Designing a nanobody against a Chloroflexota (2Fe-2S) ferredoxin domain, step by step

The target is a (2Fe-2S) ferredoxin domain-containing protein from Chloroflexota, a kind of protein that typically holds an iron-sulfur cluster and passes electrons along. The binder is a nanobody, a single antibody domain that grips mainly with three loops, CDR1 to CDR3.

Target sequence: MSQYEKHVFVCTHGPYCWYDGDVDAIFSTLKRLVSRNGLKDRIRVNRSGCLNQCGHGPMVVIYPEAVWYHLVQVDDVEEIFQAHLLNGQVVERLRYNSPPGNNKTTGHYPSPVHRMKQMEQQLDQERQAARDALRAEIASDAAPTADPPTSPLDA
Starting nanobody: QVQLQESGGGLVQPGGSLRLSCAASGSTSDILLMGWYRQVPGKERELVATIYSDDSTFFADSARGRFTISRGNAKNTVYLQMNNLKPEDTAVYYCWSFDRRNIGQGTWGQGTQVTVSS

The predicted pose of the binder on its target:
């Protein structure tokens, strides 16, 4: 039993998908169409992190049918909504038929996009270090206290 | 409990025009969206154009700029005006309606053949 009749994931993770299309507008337009039609309790639209298909985006993925769409632009969203989400008809011109797994192809992006990716990676490393420090602090606070040493004056 | 009946199909030369009609009957008060799909033999049905109950419209890329969709005075009839028809527009055209209670199942008409041929 599924929490929703359909689950839609829009990859809004950049920077490559941000360069390929207006992923925020794709996401917000799809949410607006669901809301306009009174379907928020039956169709869930979520942002996703990277789906490892960089170079082929923007990506929109719909379950339970397990249909992945590629090269999606804002002007394609209403067709996906009406045909697929309302009527179960896959929009074949946008259907992604790549091999399973990771299909990143990022050699064609301009240098500023790659620099933005490197900056994102550095920020992620800093965030991980901060989380590790917090986890260590929490673990230290939970450790059993050792018995205090016997005072030399008590002997 | 909604029935849809298409009419207006036929044979037309390239560059010509046709007007398709779809009449809805039965429990029509809750229809949110009506419109048209088409099917070329051996392919899946594809969206052509739709009109919401508030008269806002949507067109697939292949129809945009050449087709218009409108609602009749009785509100239960939808028209697809197809201009500058091309051989690739040859298909069976199906009227379709959506009620929020029937996600993924809408109501289909019987279809009307459109043939664009010299």
């Amino acid at each position: 039993m599924s929490q929703y009749e359909k689950h839609v994931f829009v990859c809004t993770h950049g920077p490559y998908c941000w360069y390929d299309g207006d992923v925020d507008a794709i996401f917000s337009t799809l949410k607006r169409l669901v809301s306009r039609n009174g379907l928020k309790d039956r169709i869930r639209v979520n942002r996703s992190g990277c789906l490892n298909q960089c170079g082929h985006g923007p990506m929109v993925v719909i379950y339970p049918e397990a249909v992945w769409y590629h090269l999606v632009q804002v002007d394609d969203v209403e067709e996906i909504f009406q045909a697929h989400l309302l009527n179960g008809q896959v929009v074949e011109r946008l259907r992604y038929n790549s091999p399973p797994g990771n299909n990143k192809t990022t050699g064609h992006y301009p240098s500023p996009v790659h620099r933005m990716k490197q900056m994102e990676q550095q920020l992620d490393q800093e965030r991980q270090a901060a989380r590790d420090a917090l986890r260590a602090e929490i673990a230290s606070d939970a450790a059993p206290t050792a018995d205090p040493p016997t005072s030399p004056l008590d002997a | 409990q909604v029935q849809l009946q298409e009419s207006g199909g036929g044979l037309v030369q390239p560059g010509g025009s046709l007007r398709l009609s779809c009449a809805a009957s039965g429990s029509t008060s809750d229809i949110l969206l009506m419109g048209w799909y088409r099917q070329v033999p051996g392919k899946e049905r594809e969206l052509v154009a739709t009109i919401y109950s508030d008269d806002s419209t949507f067109f697939a890329d292949s129809a945009r700029g050449r087709f218009t969709i409108s609602r009749g005075n009785a509100k239960n009839t939808v028209y697809l005006q197809m201009n500058n028809l091309k051989p690739e527009d040859t298909a069976v055209y199906y009227c379709w309606s959506f009620d929020r209670r029937n996600i993924g199942q809408g109501t289909w008409g019987q279809g009307t053949q459109v043939t664009v041929s010299s």

Residues are numbered sequentially along each chain, so the nanobody numbers do not follow an antibody scheme. Both the complexes and the verdicts on binding come from computer models; nothing here was measured at the bench.

The site on the target combines two helical stretches, one with L33, R36 and N37 and the other running from E78 to N87, with a neighboring patch around L39, R42 and I43. It is mixed ground: greasy leucines sit beside positive arginines and negative glutamates. In the starting design, CDR2 lies over the helices, with D54 forming a salt bridge to target R36 and F58 resting on target E78, E79 and Q82. CDR3 covers target L39, R42, L86 and N87. Each design below changes the running best, and replaces it only if binding is predicted to improve.

1. What happens if CDR3 takes three substitutions at once, R100D, R101Y and I103R? In the starting design, R100 lies against target N37 and G38 while its backbone hydrogen-bonds to R42. R101 only grazes R42, and I103 nestles against L39 and R42. The triple substitution is predicted to impair binding severely, so the starting design remains the running best. The model no longer finds a placement it trusts, which leaves no new contacts to read. One likely factor is I103R, which swaps a greasy side chain for a positive one close to the target's own positive R42, but the three changes cannot be separated.

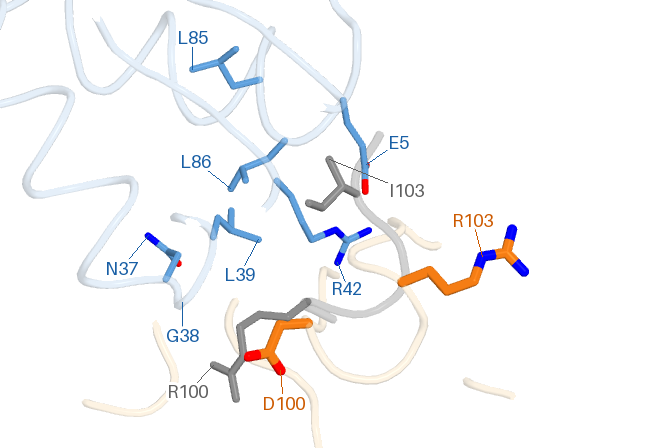
Binder substitutions I103R and R100D, laid onto the earlier design's pose, near target residues E5, N37, G38, L39, R42, L85 and L86, with old side chains in gray, new ones in orange and target residues in blue. In every panel, a dashed line is a polar contact in that particular model; the text follows the consensus of the predictions, so the two can differ.

2. Can a single extra methyl group matter in CDR2? S56T tests this at a position where the serine hydrogen-bonds to target R36. Binding is predicted to improve, and T56 is carried forward. The threonine keeps the hydrogen bond and now also rests against R36, while binder E44 comes near target E92, a pairing of like charges that should not help. The gain probably reflects the methyl group adding contact without costing the polar one.

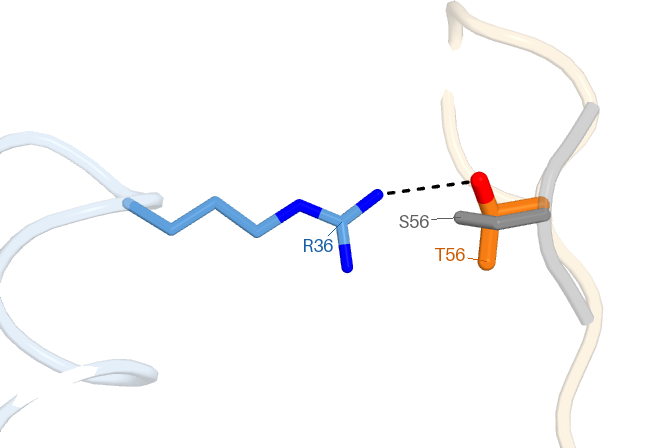
Binder substitution S56T beside target residue R36.

3. How does CDR3 respond to W96S, F98W and Q105R together? Before the change, W96 packs against target L86 and N87 and hydrogen-bonds to N87, F98 sits on L39 and L86, and Q105 has only slight contact with L86 and N87. Predicted affinity is higher, and all three substitutions join the running best. S96 keeps just a trace of contact with N87. W98 still covers L39 and L86, and its side chain now hydrogen-bonds to the backbone of L86, while R105 pairs with L86 backbone to backbone. Elsewhere, binder R45 reaches Q89, L47 moves from E79 to A83, and the R100 side chain trades L39 for a hydrogen bond to the backbone of N37. Tryptophan can combine aromatic packing with a side-chain hydrogen bond, as phenylalanine cannot, which may contribute, but the gain belongs to the set.

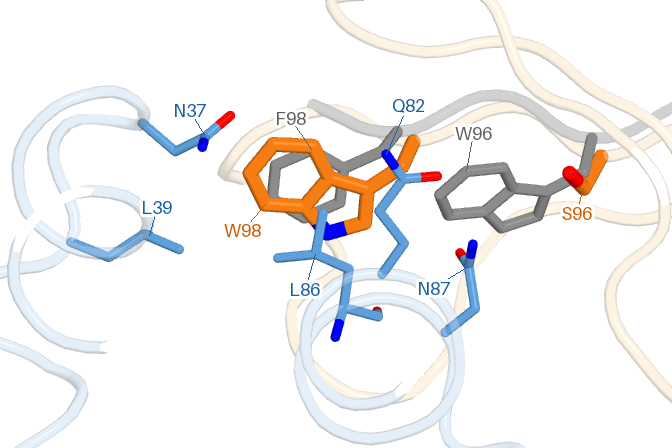
Binder substitutions F98W and W96S near target residues N37, L39, Q82, L86 and N87.

4. What if Y52R in CDR2 is combined with G104H and G106E in CDR3? Y52 packs on target R36 and Q82 and hydrogen-bonds to E78. G104 pairs through its backbone with L85 and L86, and G106 lightly meets L86 and N87. This design is predicted to bind far more weakly, and the running best stands. No dependable arrangement of the two proteins emerges. Histidine may simply be too bulky where glycine lets the backbones come close, though any of the three substitutions could be responsible.

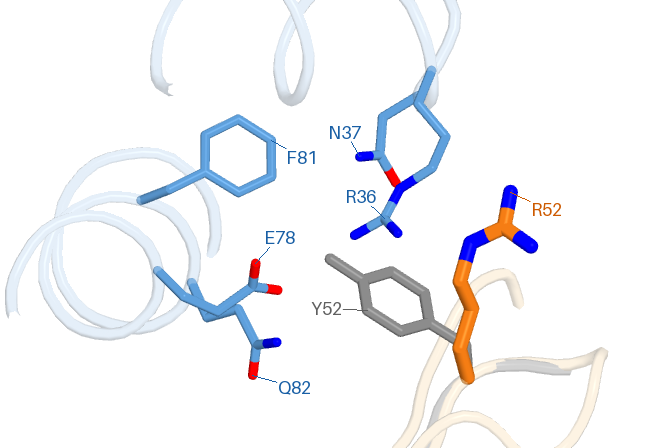
Binder substitution Y52R, laid onto the earlier design's pose, near target residues R36, N37, E78, F81 and Q82.

5. Does the shape of a greasy side chain matter if its size stays the same? I103L asks this in CDR3, where the isoleucine packs against target L39, R42 and I43. The substitution is predicted to improve binding, so L103 enters the running best. Leucine keeps all three contacts and adds L86, and binder L47 now touches Q82 as well. The likely reason is that leucine's different branching lets it cover more of this greasy patch.

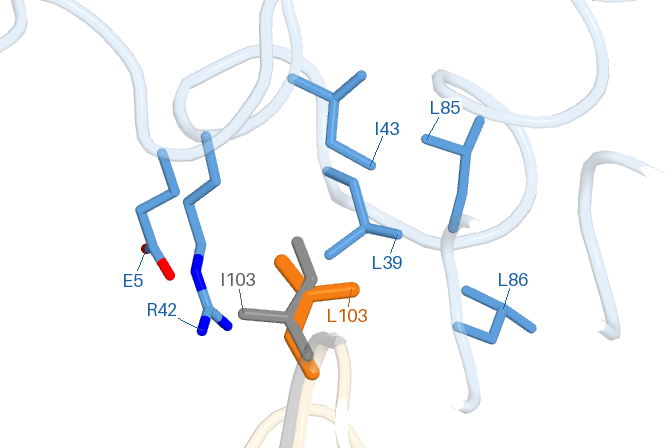
Binder substitution I103L near target residues E5, L39, R42, I43, L85 and L86.

6. Can position 104 carry a side chain? G104D tries one at the glycine whose backbone hydrogen-bonds to the backbones of target L85 and L86. Predicted affinity is much lower, and the glycine stays. The model loses its confident placement of the nanobody. Since this is the only change, the fault lies with aspartate here, probably because it brings bulk and charge to a spot where the two backbones meet closely.

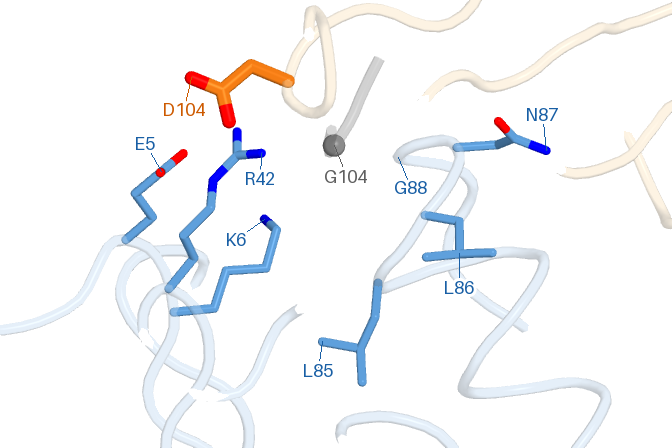
Binder substitution G104D, laid onto the earlier design's pose, near target residues E5, K6, R42, L85, L86, N87 and G88.

7. Is a large aromatic ring needed at position 98? W98N removes it, along with its packing on target L39 and L86, and puts its hydrogen bond to the L86 backbone in question. Predicted binding is essentially unchanged, and the running best keeps W98. The asparagine side chain still hydrogen-bonds to the backbone of L86 and packs on that residue, and it gains a hydrogen bond to N87 while giving up L39. Binder Y37 also packs on N87, and Y52 hydrogen-bonds to Q82. The new polar contacts plausibly offset the lost aromatic surface.

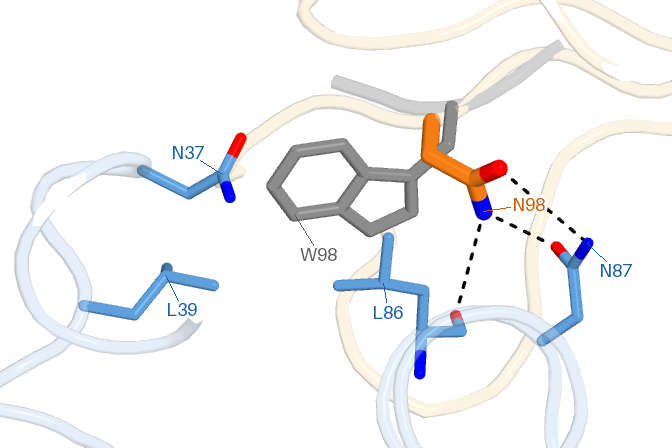
Binder substitution W98N near target residues N37, L39, L86 and N87.

8. What does a negative charge do at position 52? In Y52E, glutamate replaces a tyrosine that hydrogen-bonds to target E78 and packs on Q82. The substitution is predicted to impair binding badly and is not kept. The model moves the nanobody to a different place, where E52 forms a salt bridge with target R115 and also touches M119. Repulsion between E52 and E78 would help explain why the original site is abandoned, and the new salt bridge does not make up for it.

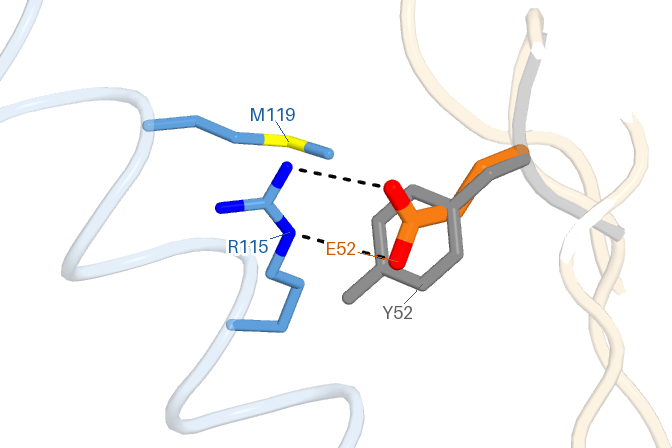
Binder substitution Y52E near target residues R115 and M119, with the old binder laid onto the new pose.

9. Would a purely greasy side chain serve at the same position? Y52L removes the tyrosine's ring and its hydroxyl, the group that makes polar contact possible, from the spot facing target E78 and Q82. Predicted affinity again drops sharply, so Y52 remains. This time the model offers no reliable placement at all. Leucine cannot hydrogen-bond to E78 through its side chain, and that loss is a reasonable suspect.

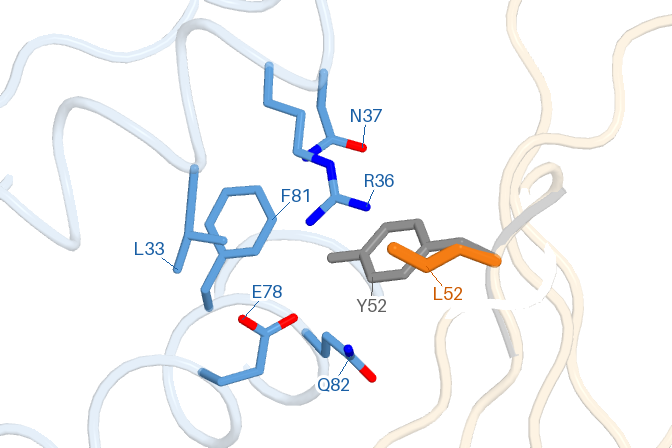
Binder substitution Y52L, laid onto the earlier design's pose, near target residues L33, R36, N37, E78, F81 and Q82.

10. How much length does position 103 need? L103V shortens the side chain that packs on target L39, R42, I43 and L86. Binding is predicted to be weaker, and L103 is retained. Valine still reaches R42 and I43 but no longer L39 or L86, while binder Y52 picks up packing on R36. The smaller side chain probably leaves part of the greasy patch uncovered.

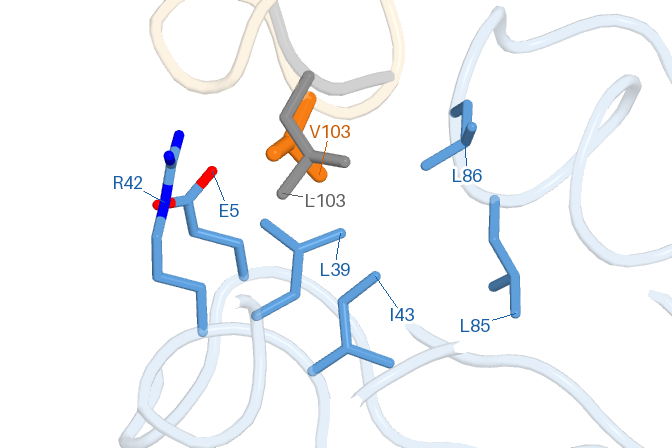
Binder substitution L103V near target residues E5, L39, R42, I43, L85 and L86.

11. Is there room for a long, charged side chain at position 50? T50R replaces a CDR2 threonine that both hydrogen-bonds to and packs against target Q82. The prediction is a severe loss of binding, and T50 stays in the running best. The modelled complex is no longer trustworthy. Arginine is much larger than threonine and carries a charge, so it may not fit where the smaller residue meets the helix.

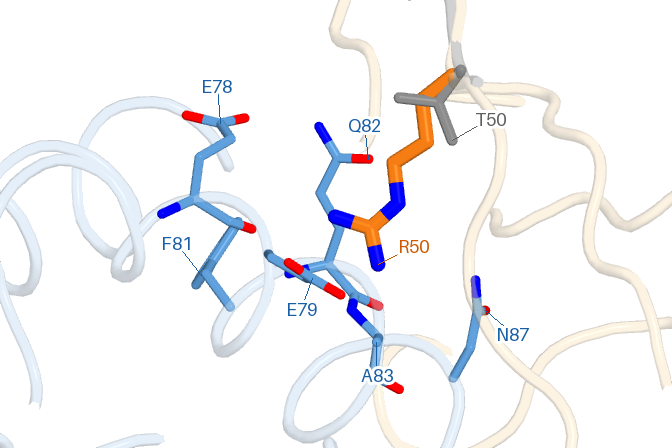
Binder substitution T50R, laid onto the earlier design's pose, near target residues E78, E79, F81, Q82, A83 and N87.

12. Can a smaller, more polar ring replace the phenylalanine at position 58? F58H tests this in CDR2, where F58 spreads over target E78, E79 and Q82. Predicted affinity is far lower, and the phenylalanine is kept. H58 packs only on E78. Around it, binder L47 shifts from Q82 to E79, W108 lets go of N87, Y52 adds R36 and L103 adds E5. Histidine's smaller, less greasy ring probably covers this stretch of helix less well.

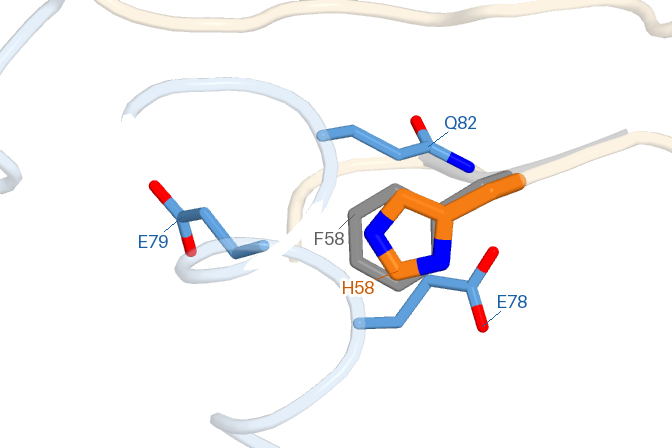
Binder substitution F58H near target residues E78, E79 and Q82.

13. What if the charge at position 100 is reversed? R100E replaces an arginine whose side chain hydrogen-bonds to the backbone of target N37 and whose own backbone hydrogen-bonds to R42. Predicted binding barely moves, and R100 stays in place. Glutamate loses the N37 contact but keeps the backbone bond to R42. That bond does not rely on the side chain, which may be why the reversal is tolerated.

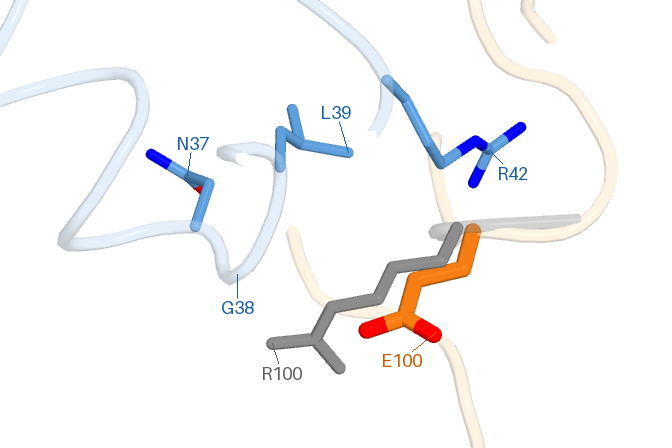
Binder substitution R100E near target residues N37, G38, L39 and R42.

14. Could more greasy surface help if T50W, D54W and N102M are made together? T50 hydrogen-bonds to and packs on target Q82, D54 holds a salt bridge with R36, and N102 only skims L86. The combination is predicted to impair binding drastically, and the running best is unchanged. Again the model cannot commit to a way of docking. D54W removes the negative charge facing R36, a plausible source of trouble, but the design does not show which substitution is to blame.

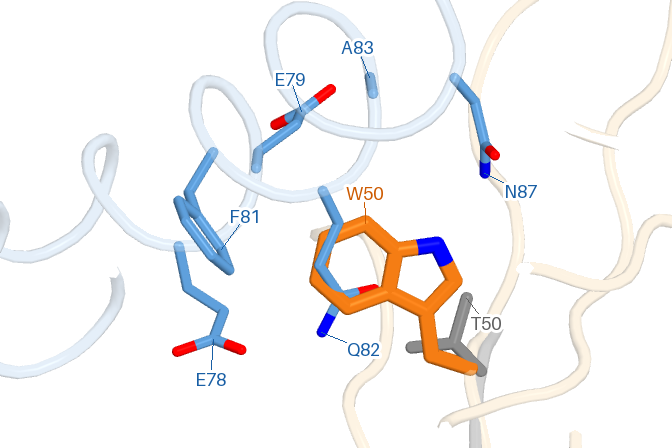
Binder substitution T50W, laid onto the earlier design's pose, near target residues E78, E79, F81, Q82, A83 and N87.

15. Does one added hydroxyl matter at position 58? F58Y keeps the aromatic ring that packs on target E78, E79 and Q82. Binding is predicted to be weaker, though not drastically so, and F58 is retained. Y58 packs on the same three residues, so the contacts do not explain the drop.

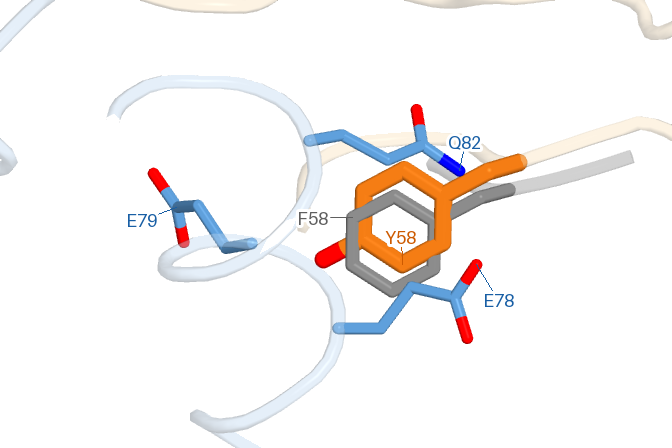
Binder substitution F58Y near target residues E78, E79 and Q82.

16. Can an uncharged, flexible side chain stand in for the arginine at position 105? R105M changes a CDR3 residue that pairs with target L86 backbone to backbone. Predicted affinity falls steeply, and R105 stays. M105 has only faint contact with L86 and N87, and the backbone pairing is gone. Binder G104 also loses its bond to L85, Y52 loses its hydrogen bond to E78, and L47 slips from Q82 to E79. L103 gains E5, and binder D61 comes near target D76, another pairing of like charges. The lost contacts fit the weaker prediction, but they do not show why methionine disturbs a bond made by the backbone.

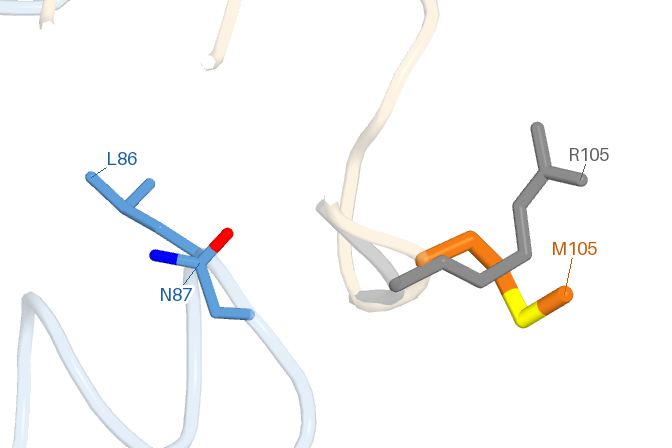
Binder substitution R105M near target residues L86 and N87.

The overall best is therefore the design that emerged from I103L. It differs from the start by S56T, W96S, F98W, I103L and Q105R, and its predicted affinity is far higher than that of the starting design.

Final nanobody: QVQLQESGGGLVQPGGSLRLSCAASGSTSDILLMGWYRQVPGKERELVATIYSDDTTFFADSARGRFTISRGNAKNTVYLQMNNLKPEDTAVYYCSSWDRRNLGRGTWGQGTQVTVSS

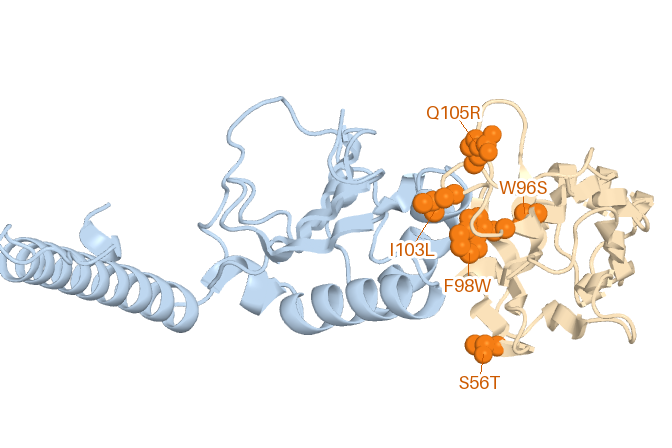
The whole final complex, with the target in pale blue, the binder in pale orange, and the side chains that differ from the start shown as orange spheres.

What does this target want from a binder? Over the helices, the predictions favor a closely matched CDR2. Position 52 wants tyrosine, which can both pack on Q82 and hydrogen-bond to E78; glutamate and leucine each fail there alone, and arginine fails in company. Position 58 wants phenylalanine, since tyrosine is predicted to be weaker and histidine much weaker. Position 50 suits a small threonine that can meet Q82; arginine is too much, and tryptophan appears only in a failed combination. At position 56, threonine is favored over serine beside R36. Keeping D54 opposite R36 looks sensible, though its loss was never tested alone.

In CDR3, position 103 should be greasy and long enough to span L39, R42, I43 and L86: leucine is favored over isoleucine, and valine falls short of leucine. Position 104 should stay glycine so that its backbone can pair with L85 and L86. Position 105 favors arginine over methionine, but the benefit of arginine over the original glutamine is not isolated. Positions 98 and 100 are more forgiving, since asparagine matches tryptophan at the first and glutamate matches arginine at the second.

The things to avoid are side chains at the glycine that meets the target's backbone, large or charged residues at position 50, and a negative charge facing E78.